Side-chain swaps in a minibinder against a bacterial cupin

The binder covers a surface made of strands and neighbouring loops on its target, a bacterial cupin type-2 domain-containing protein. Nonpolar and aromatic side chains lie there among charged ones, most of them acidic. All structures and binding effects here are computed rather than measured, and may be mistaken.

Target sequence: MNKQNLFHNIPGSLPAELLQTLAGNAQVRIERIVSRGHSSPEDFWYDQEQHEFVLLVQGEAELEFQNPAERLRLLAGDWLVIPARRRHRVVRTDMHQDTVWLAVFY

Starting binder, a helical minibinder of 84 residues: DEELIKKLVKEFDEKVKASNLLSTEEAKELLEEFLESKGVLKELEADEKLMKKFYQLATMFYRKPKQGLGGLTAEKGYELVMKQ

Computed backbone of the complex, before any changes:
């Protein structure tokens, strides 16, 4: 068995968010996401077909949702389920350390 | 040039759709190989802001087929990222 660590193998240069599939099957995908001050482009909204369980492991972030409008700040240890088709975007991520997320799409 | 960049963005999106990538690092490598095959990688690497926008598009196009991003097209991706 080969164990891995969410904080390892993060490149020194991250011009955009780093996403990596860690595990999955036909129904479920588990990803590590690393942000380094990255945020969603202006007026871009995610509109995903799957539910997303997202856990912020390190750092901080702010999410924005549409219909109804909502903003949520996430700190290390916070998680939520973003329902399929719930429009959202990343407003900001921590400017002083990497933000490491674990996401499960189902 | 705007028309060249739009064409590159559309062609790259098709390359990503045709690949079963498992990370955005693989998408970045595919982007660099693609731009090199078009003879523009060195020129684009010299434009740090533009190259960063291409990397942002690579991440967005990586996500499209995996998450079904609600009608995101290559043209819309260009408008959201490149025309900022």
């Amino acid at each position: 068995m080969n164990k891995q660590n969410l904080f390892h193998n993060i490149p020194g240069s991250l011009p955009a968010e780093l996403l990596q599939t860690l595990a999955g099957n036909a129904q479920v995908r588990i990803e590590r996401i690393v942000s380094r001050g990255h945020s969603s482009p202006e007026d871009f909204w995610y509109d995903q077909e799957q539910h997303e369980f997202v856990l912020l492991v390190q750092g901080e972030a702010e999410l924005e949702f549409q219909n109804p409008a909502e903003r949520l700040r996430l700190l290390a240890g916070d998680w939520l389920v973003i329902p399929a088709r719930r429009r959202h975007r990343v407003v900001r991520t921590d400017m002083h350390q990497d933000t490491v997320w674990l996401a499960v799409f189902y | 040039d705007e028309e060249l960049i739009k064409k590159l963005v559309k062609e790259f999106d098709e390359k990503v759709k045709a690949s079963n990538l498992l990370s955005t690092e693989e998408a970045k490598e595919l982007l660099e190989e693609f731009l090199e095959s078009k003879g523009v990688l060195k020129e684009l690497e010299a434009d740090e802001k533009l190259m960063k926008k291409f990397y942002q598009l690579a991440t967005m196009f990586y996500r499209k087929p995996k998450q079904g991003l609600g009608g995101l097209t290559a043209e819309k991706g260009y408008e959201l990222v490149m025309k900022q």

Each design makes one swap in the binder and is compared with the template, meaning the best design so far. The starting binder is the first template.

T24S removes a methyl group in helix 2, where the threonine rests against target L19 and hydrogen-bonds to its backbone through both main chain and side chain. The modelled interface is essentially unchanged, and the template stays. Serine makes the same contacts, suggesting that the methyl is dispensable, although binder T59 loses a hydrogen bond to the backbone of target E17.

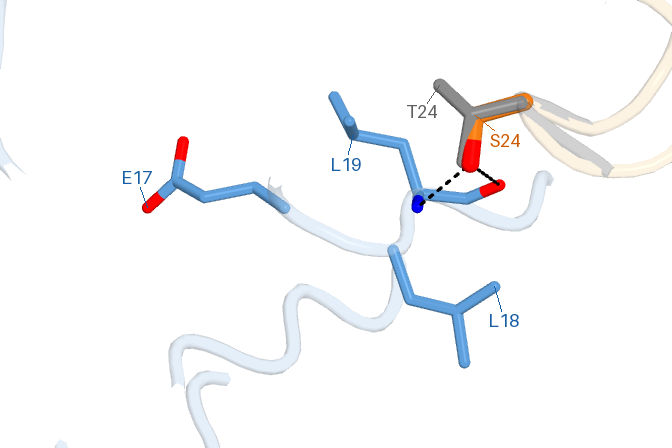
T24S beside target E17, L18 and L19, with the old side chain in gray, the new one in orange and target residues in blue. In every panel, a dashed line is a polar contact in that particular model; some don't hold up in repeat predictions, and the text doesn't count them.

Y62R replaces a helix 4 tyrosine that lies against target L19 and hydrogen-bonds to target T21. The modelled interface deteriorates sharply, and the swap is dropped. The binder can no longer be placed reliably. Losing the ring and adding a positive charge near target R29 are both plausible causes.

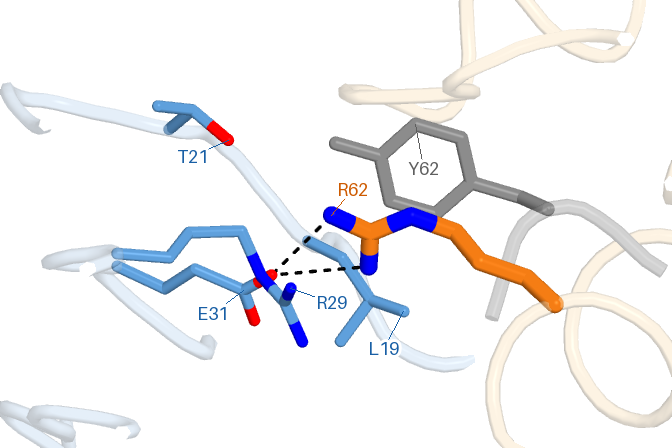
Y62R with target L19, T21, R29 and E31.

Q67I alters the end of helix 4, where glutamine touches target Q48 and F105 and shares a backbone hydrogen bond with target E49. The modelled interface holds level, so glutamine stays. Isoleucine preserves these contacts and also reaches target Y46, apparently to no net benefit.

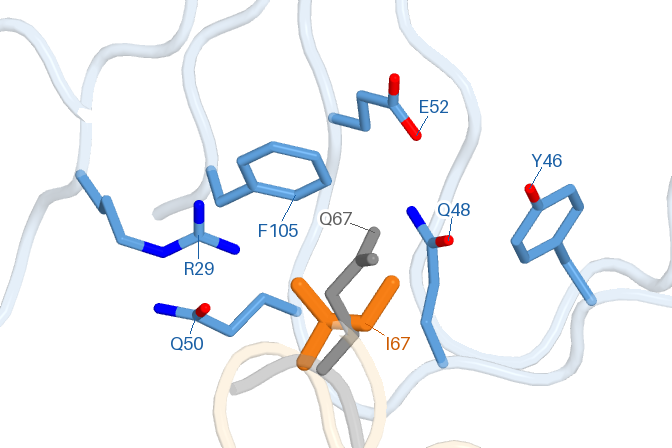
Q67I among target R29, Y46, Q48, Q50, E52 and F105.

K52A shortens a helix 4 lysine that leans on target P15. This makes no appreciable difference to the modelled interface, and the template is kept. Alanine has no lasting contact with the target, so the lysine's contact probably contributes little.

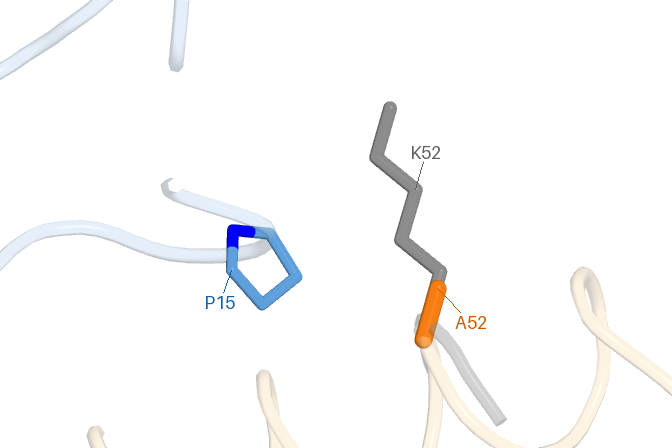
K52A near target P15.

T24V puts a methyl in place of the hydroxyl that bonds to the backbone of target L19. A large deterioration of the modelled interface follows, and threonine remains. No dependable binding arrangement emerges. Since valine has nearly the shape of threonine and serine is tolerated, the hydroxyl appears to be what matters.

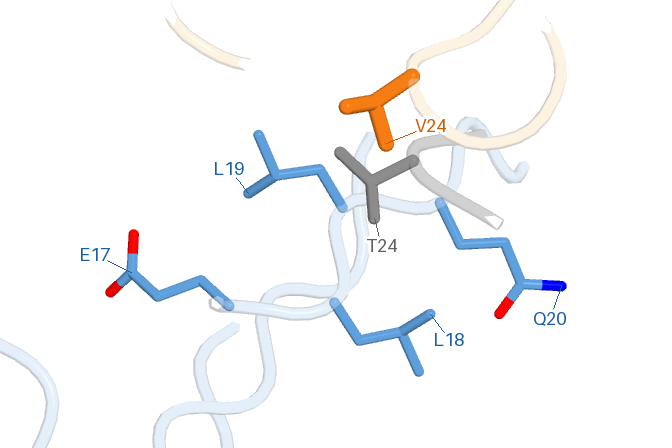
T24V with target E17, L18, L19 and Q20.

Q67E introduces a negative charge where glutamine meets target Q48 and F105. The modelled interface neither improves nor deteriorates, and the swap is not adopted. Glutamate still touches target F105 and keeps the backbone bond to target E49, despite sitting near the like charge of target E31. These shared contacts may explain why glutamine, isoleucine and glutamate fare alike.

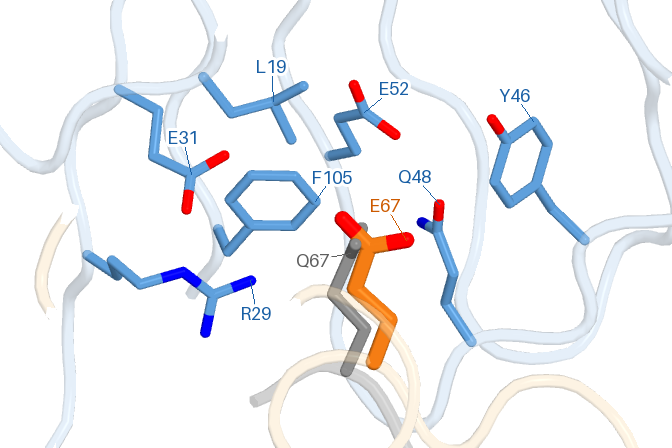
Q67E among target residues including E31, Y46, Q48 and F105.

T24W places a bulky ring where threonine fits against target L19 and bonds to its backbone. The modelled interface deteriorates severely, leaving the template as it is. The binder's position becomes uncertain. Tryptophan lacks the hydroxyl and may also crowd the target strand.

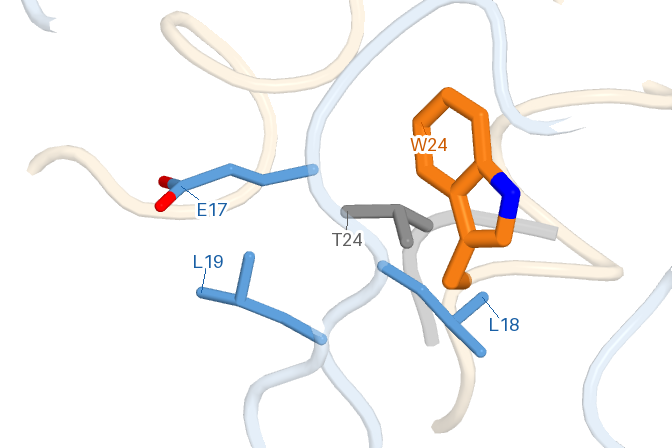
T24W laid onto the earlier design's pose, with target E17, L18 and L19.

G70I adds a side chain in the loop after helix 4, where glycine makes only a backbone hydrogen bond to target D47. The modelled interface improves, and this design becomes the template. Isoleucine lies against target W45, D47 and R87, and its backbone now pairs with W45. Binder Q67 and G68 gain backbone bonds to target D47, and binder K76 meets target F44, while binder T59 loses its bond to target E17. The added packing probably helps seat the loop.

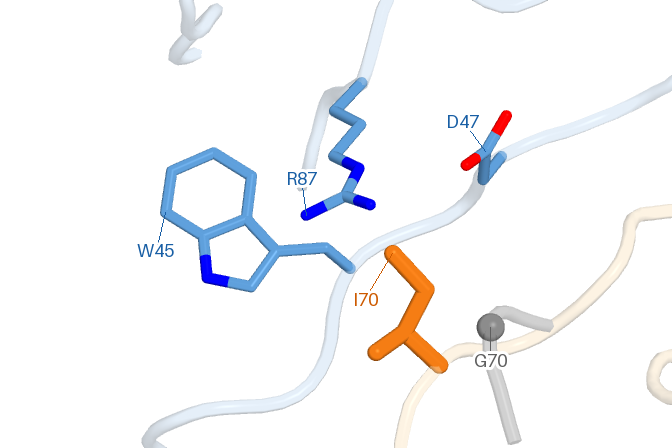
G70I with target W45, D47 and R87, the old binder laid onto the new pose.

L72P changes a leucine in the same loop that touches target F44. The modelled interface deteriorates greatly, and leucine is retained. Proline still touches F44, but binder K52 and Q56 lose contacts with target P15, and binder Q67 loses a hydrogen bond to target Q48. Proline's restricted backbone may distort the loop and so disturb distant contacts.

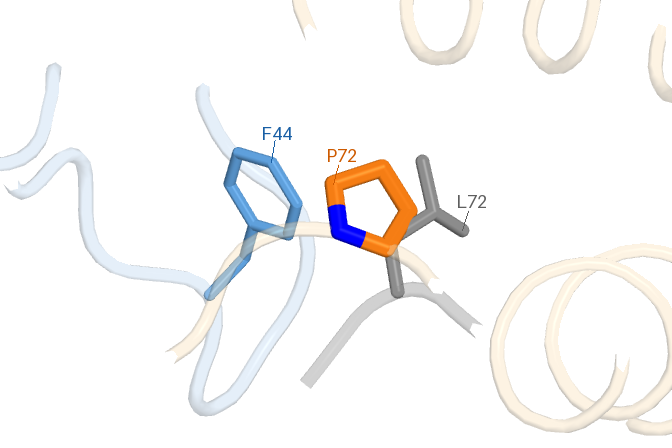
L72P beside target F44.

T24I sets a branched hydrocarbon in place of the threonine bonded to target L19. The deterioration in the modelled interface is large, and the swap is discarded. The prediction offers no trustworthy placement of the binder. Like valine and tryptophan, isoleucine has no hydroxyl to offer the target backbone, which is the likeliest common cause.

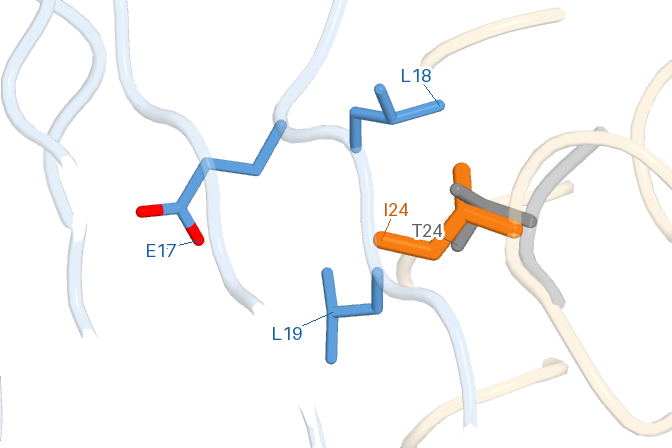
T24I laid onto the earlier design's pose, with target E17, L18 and L19.

L72A trims the loop leucine that contacts target F44. The modelled interface is about as good as before, and the template stands. Alanine makes no consistent target contact, and binder M60 parts from target P41. The leucine's packing thus seems expendable, which points to backbone geometry as the trouble with proline.

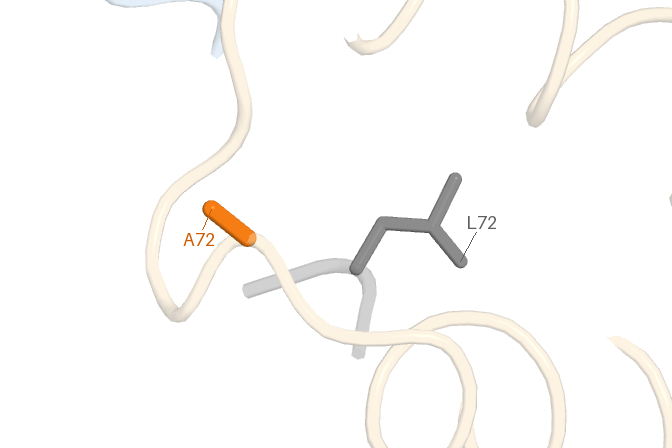
L72A with the old binder laid onto the new pose and no target residue close enough to draw.

I70S substitutes a small polar residue for the isoleucine lying against target W45, D47 and R87. The modelled interface deteriorates, so isoleucine stays. Serine only grazes target D47 and R85, binder Q67 loses hydrogen bonds to target D47 and Q48, and binder M60 leaves target P41. Together with the glycine result, this suggests that the position needs bulk.

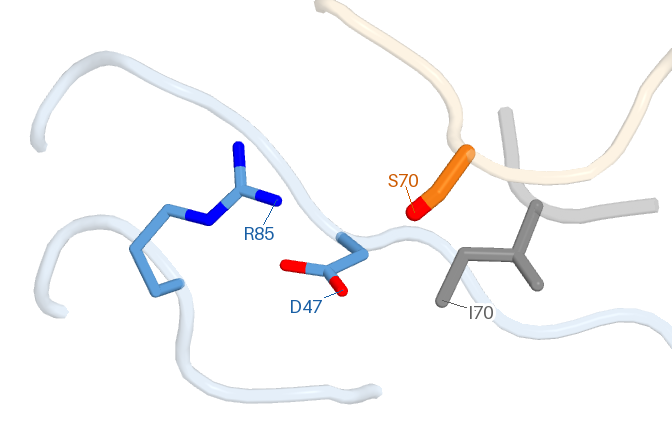
I70S with target D47 and R85, the old binder laid onto the new pose.

K76F exchanges a helix 5 lysine resting on target F44 for an aromatic residue. The modelled interface deteriorates steeply, and lysine is kept. Phenylalanine finds no stable partner on the target, and the binder shifts. It gains contacts with target A16, P41 and the backbone of T21, but loses others with P15 and T21. The ring may disturb how the binder sits, though the contacts do not show how.

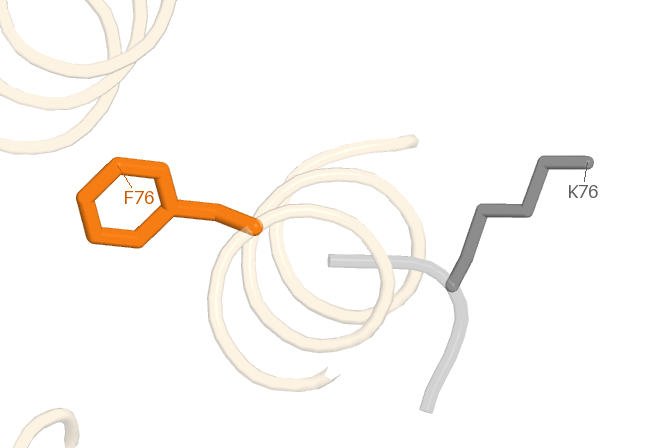
K76F with the old binder laid onto the new pose and no target residue within drawing distance.

T59I replaces a helix 4 threonine that touches target A16 in this template. The modelled interface deteriorates, and the swap is set aside. Isoleucine touches A16 too, so the contacts do not explain the result. In some other designs the threonine hydroxyl bonds to the backbone of target E17, an option isoleucine lacks.

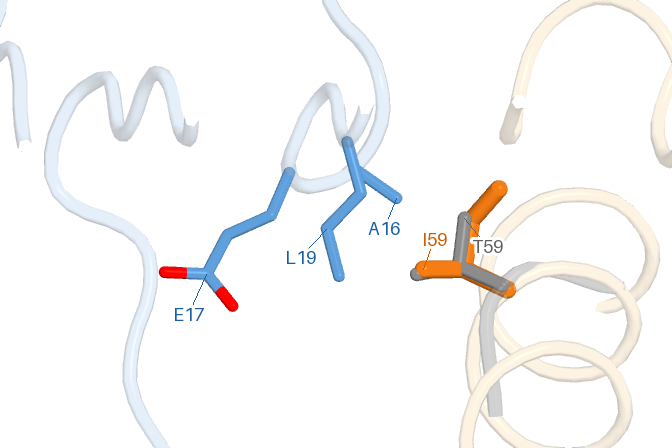
T59I with target A16, E17 and L19.

L22D puts an acid in the loop before helix 2, where leucine lies against target T21 and hydrogen-bonds to it through the main chain. The modelled interface improves, and the new template carries D22 along with I70. Aspartate keeps only the backbone pairing with T21. Elsewhere, binder Y62 gains hydrogen bonds to target T21 and E31, and binder T59 regains its bond to target E17, while binder Q56 and Q67 shed some contacts. Attraction to nearby target R29 could contribute, although no salt bridge is seen.

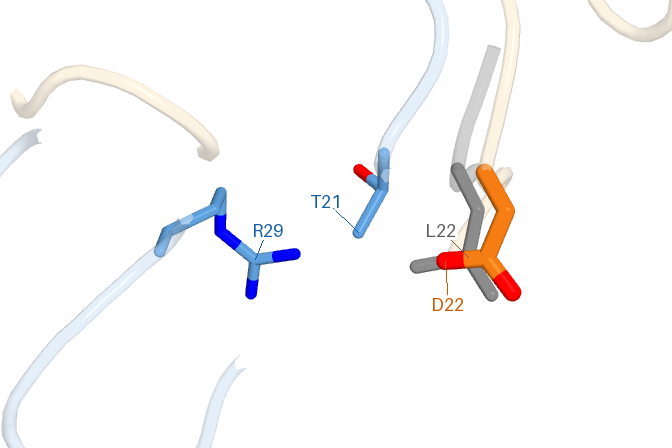
L22D near target T21 and R29.

Y55L removes a helix 4 aromatic ring that sits against target P15. Little changes in the modelled interface, and tyrosine remains in the template. Leucine also touches P15, so ordinary nonpolar contact seems sufficient here.

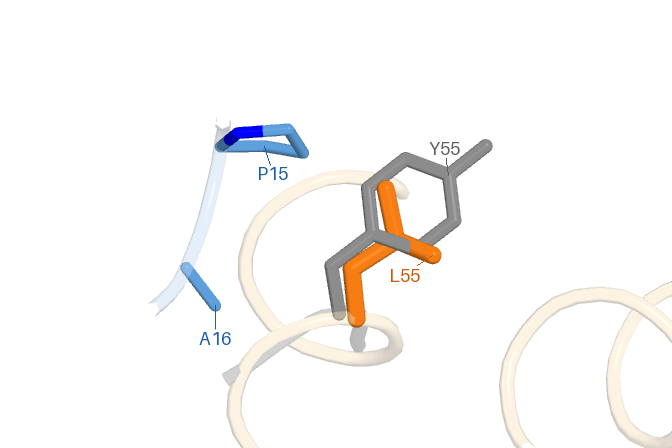
Y55L beside target P15 and A16.

K28W places tryptophan in helix 2, where lysine has no persistent contact with the target. The modelled interface improves, and W28 joins D22 and I70 in the template. The ring lies along target L14, P15, A16, E17 and L18. Binder T24 and T59 add contacts with target E17, and binder Q67 with target Q48. The broad indole probably helps by covering a stretch of the target that the flexible lysine leaves open.

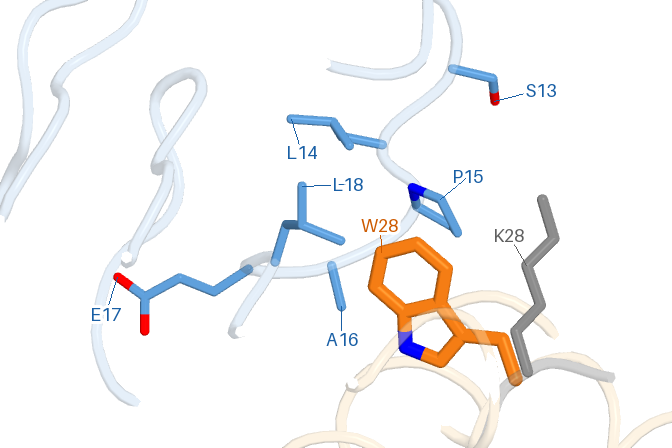
K28W with target S13, L14, P15, A16, E17 and L18.

D22Q trades the aspartate, whose backbone pairs with target T21, for a longer, neutral residue. The modelled interface deteriorates, and aspartate is retained. Glutamine makes the same backbone bond, while binder Q67 loses its packing against target Q48. Since aspartate outperforms both leucine and glutamine, its charge or its fit to the loop's shape may be responsible.

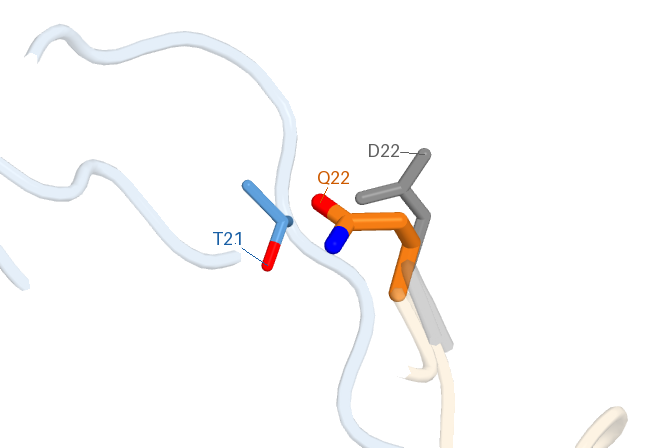
D22Q beside target T21.

G68Y adds a large ring just after helix 4, at a glycine whose backbone now bonds to target E49. The modelled interface deteriorates heavily, and glycine stays. Tyrosine rests on E49 without that bond, and binder Q67 loses its backbone bonds to target E49 and Q50. A new contact between binder E25 and target P11 does not compensate. Glycine's small size or flexibility probably lets the two backbones approach closely.

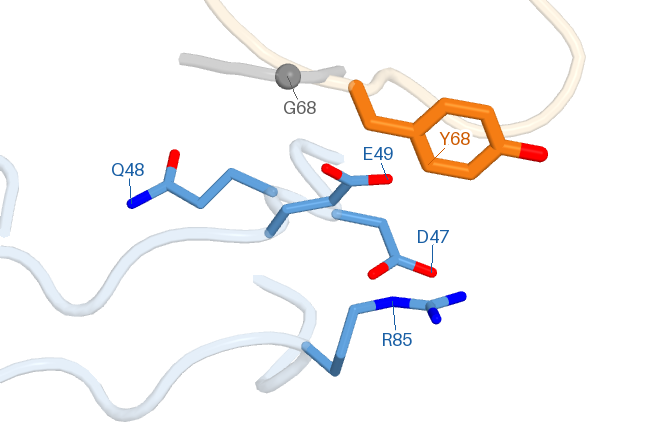
G68Y with target D47, Q48, E49 and R85.

The best design overall combines L22D, K28W and G70I, and its modelled interface is confidently predicted and greatly improved over the start.

Its sequence: DEELIKKLVKEFDEKVKASNLDSTEEAWELLEEFLESKGVLKELEADEKLMKKFYQLATMFYRKPKQGLIGLTAEKGYELVMKQ

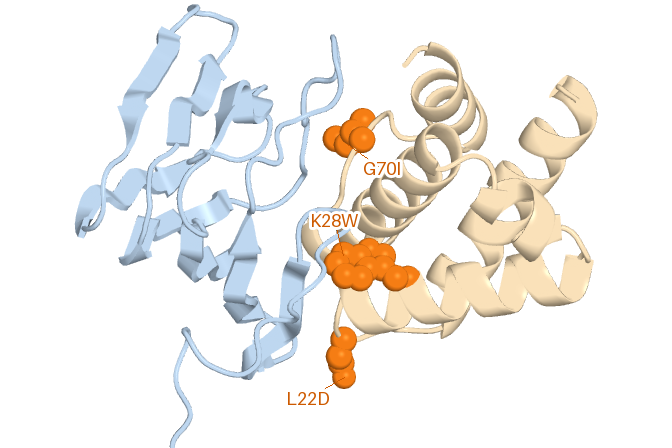
The whole final complex, with the target in pale blue, the binder in pale orange and the side chains from L22D, K28W and G70I as orange spheres.

The predictions favor a binder that hydrogen-bonds to the target's backbone in two regions and packs side chains around both. Along target L14 to T21, binder position 24 needs a small hydroxyl-bearing residue, threonine or serine, and does not tolerate valine, isoleucine or tryptophan. Aspartate is preferred at binder position 22, and tryptophan at 28 extends the covered surface. From helix 4, tyrosine at 62 does far better than arginine, and threonine at 59 better than isoleucine. Binder R63 forms a salt bridge with target E17, but no swap tests its importance.

Along target F44 to Q50, the predictions favor glycine at binder position 68 and a bulky nonpolar residue such as isoleucine at 70. That isoleucine's partners vary between models, and in the best design they are target D47, E49 and R85. Binder positions 52, 55 and 67 accept the replacements tried without benefit, as position 72 accepts alanine. The swaps to avoid in this region are tyrosine at binder position 68, serine at 70, proline at 72 and phenylalanine at 76, each of which is predicted to cost contacts beyond its own site.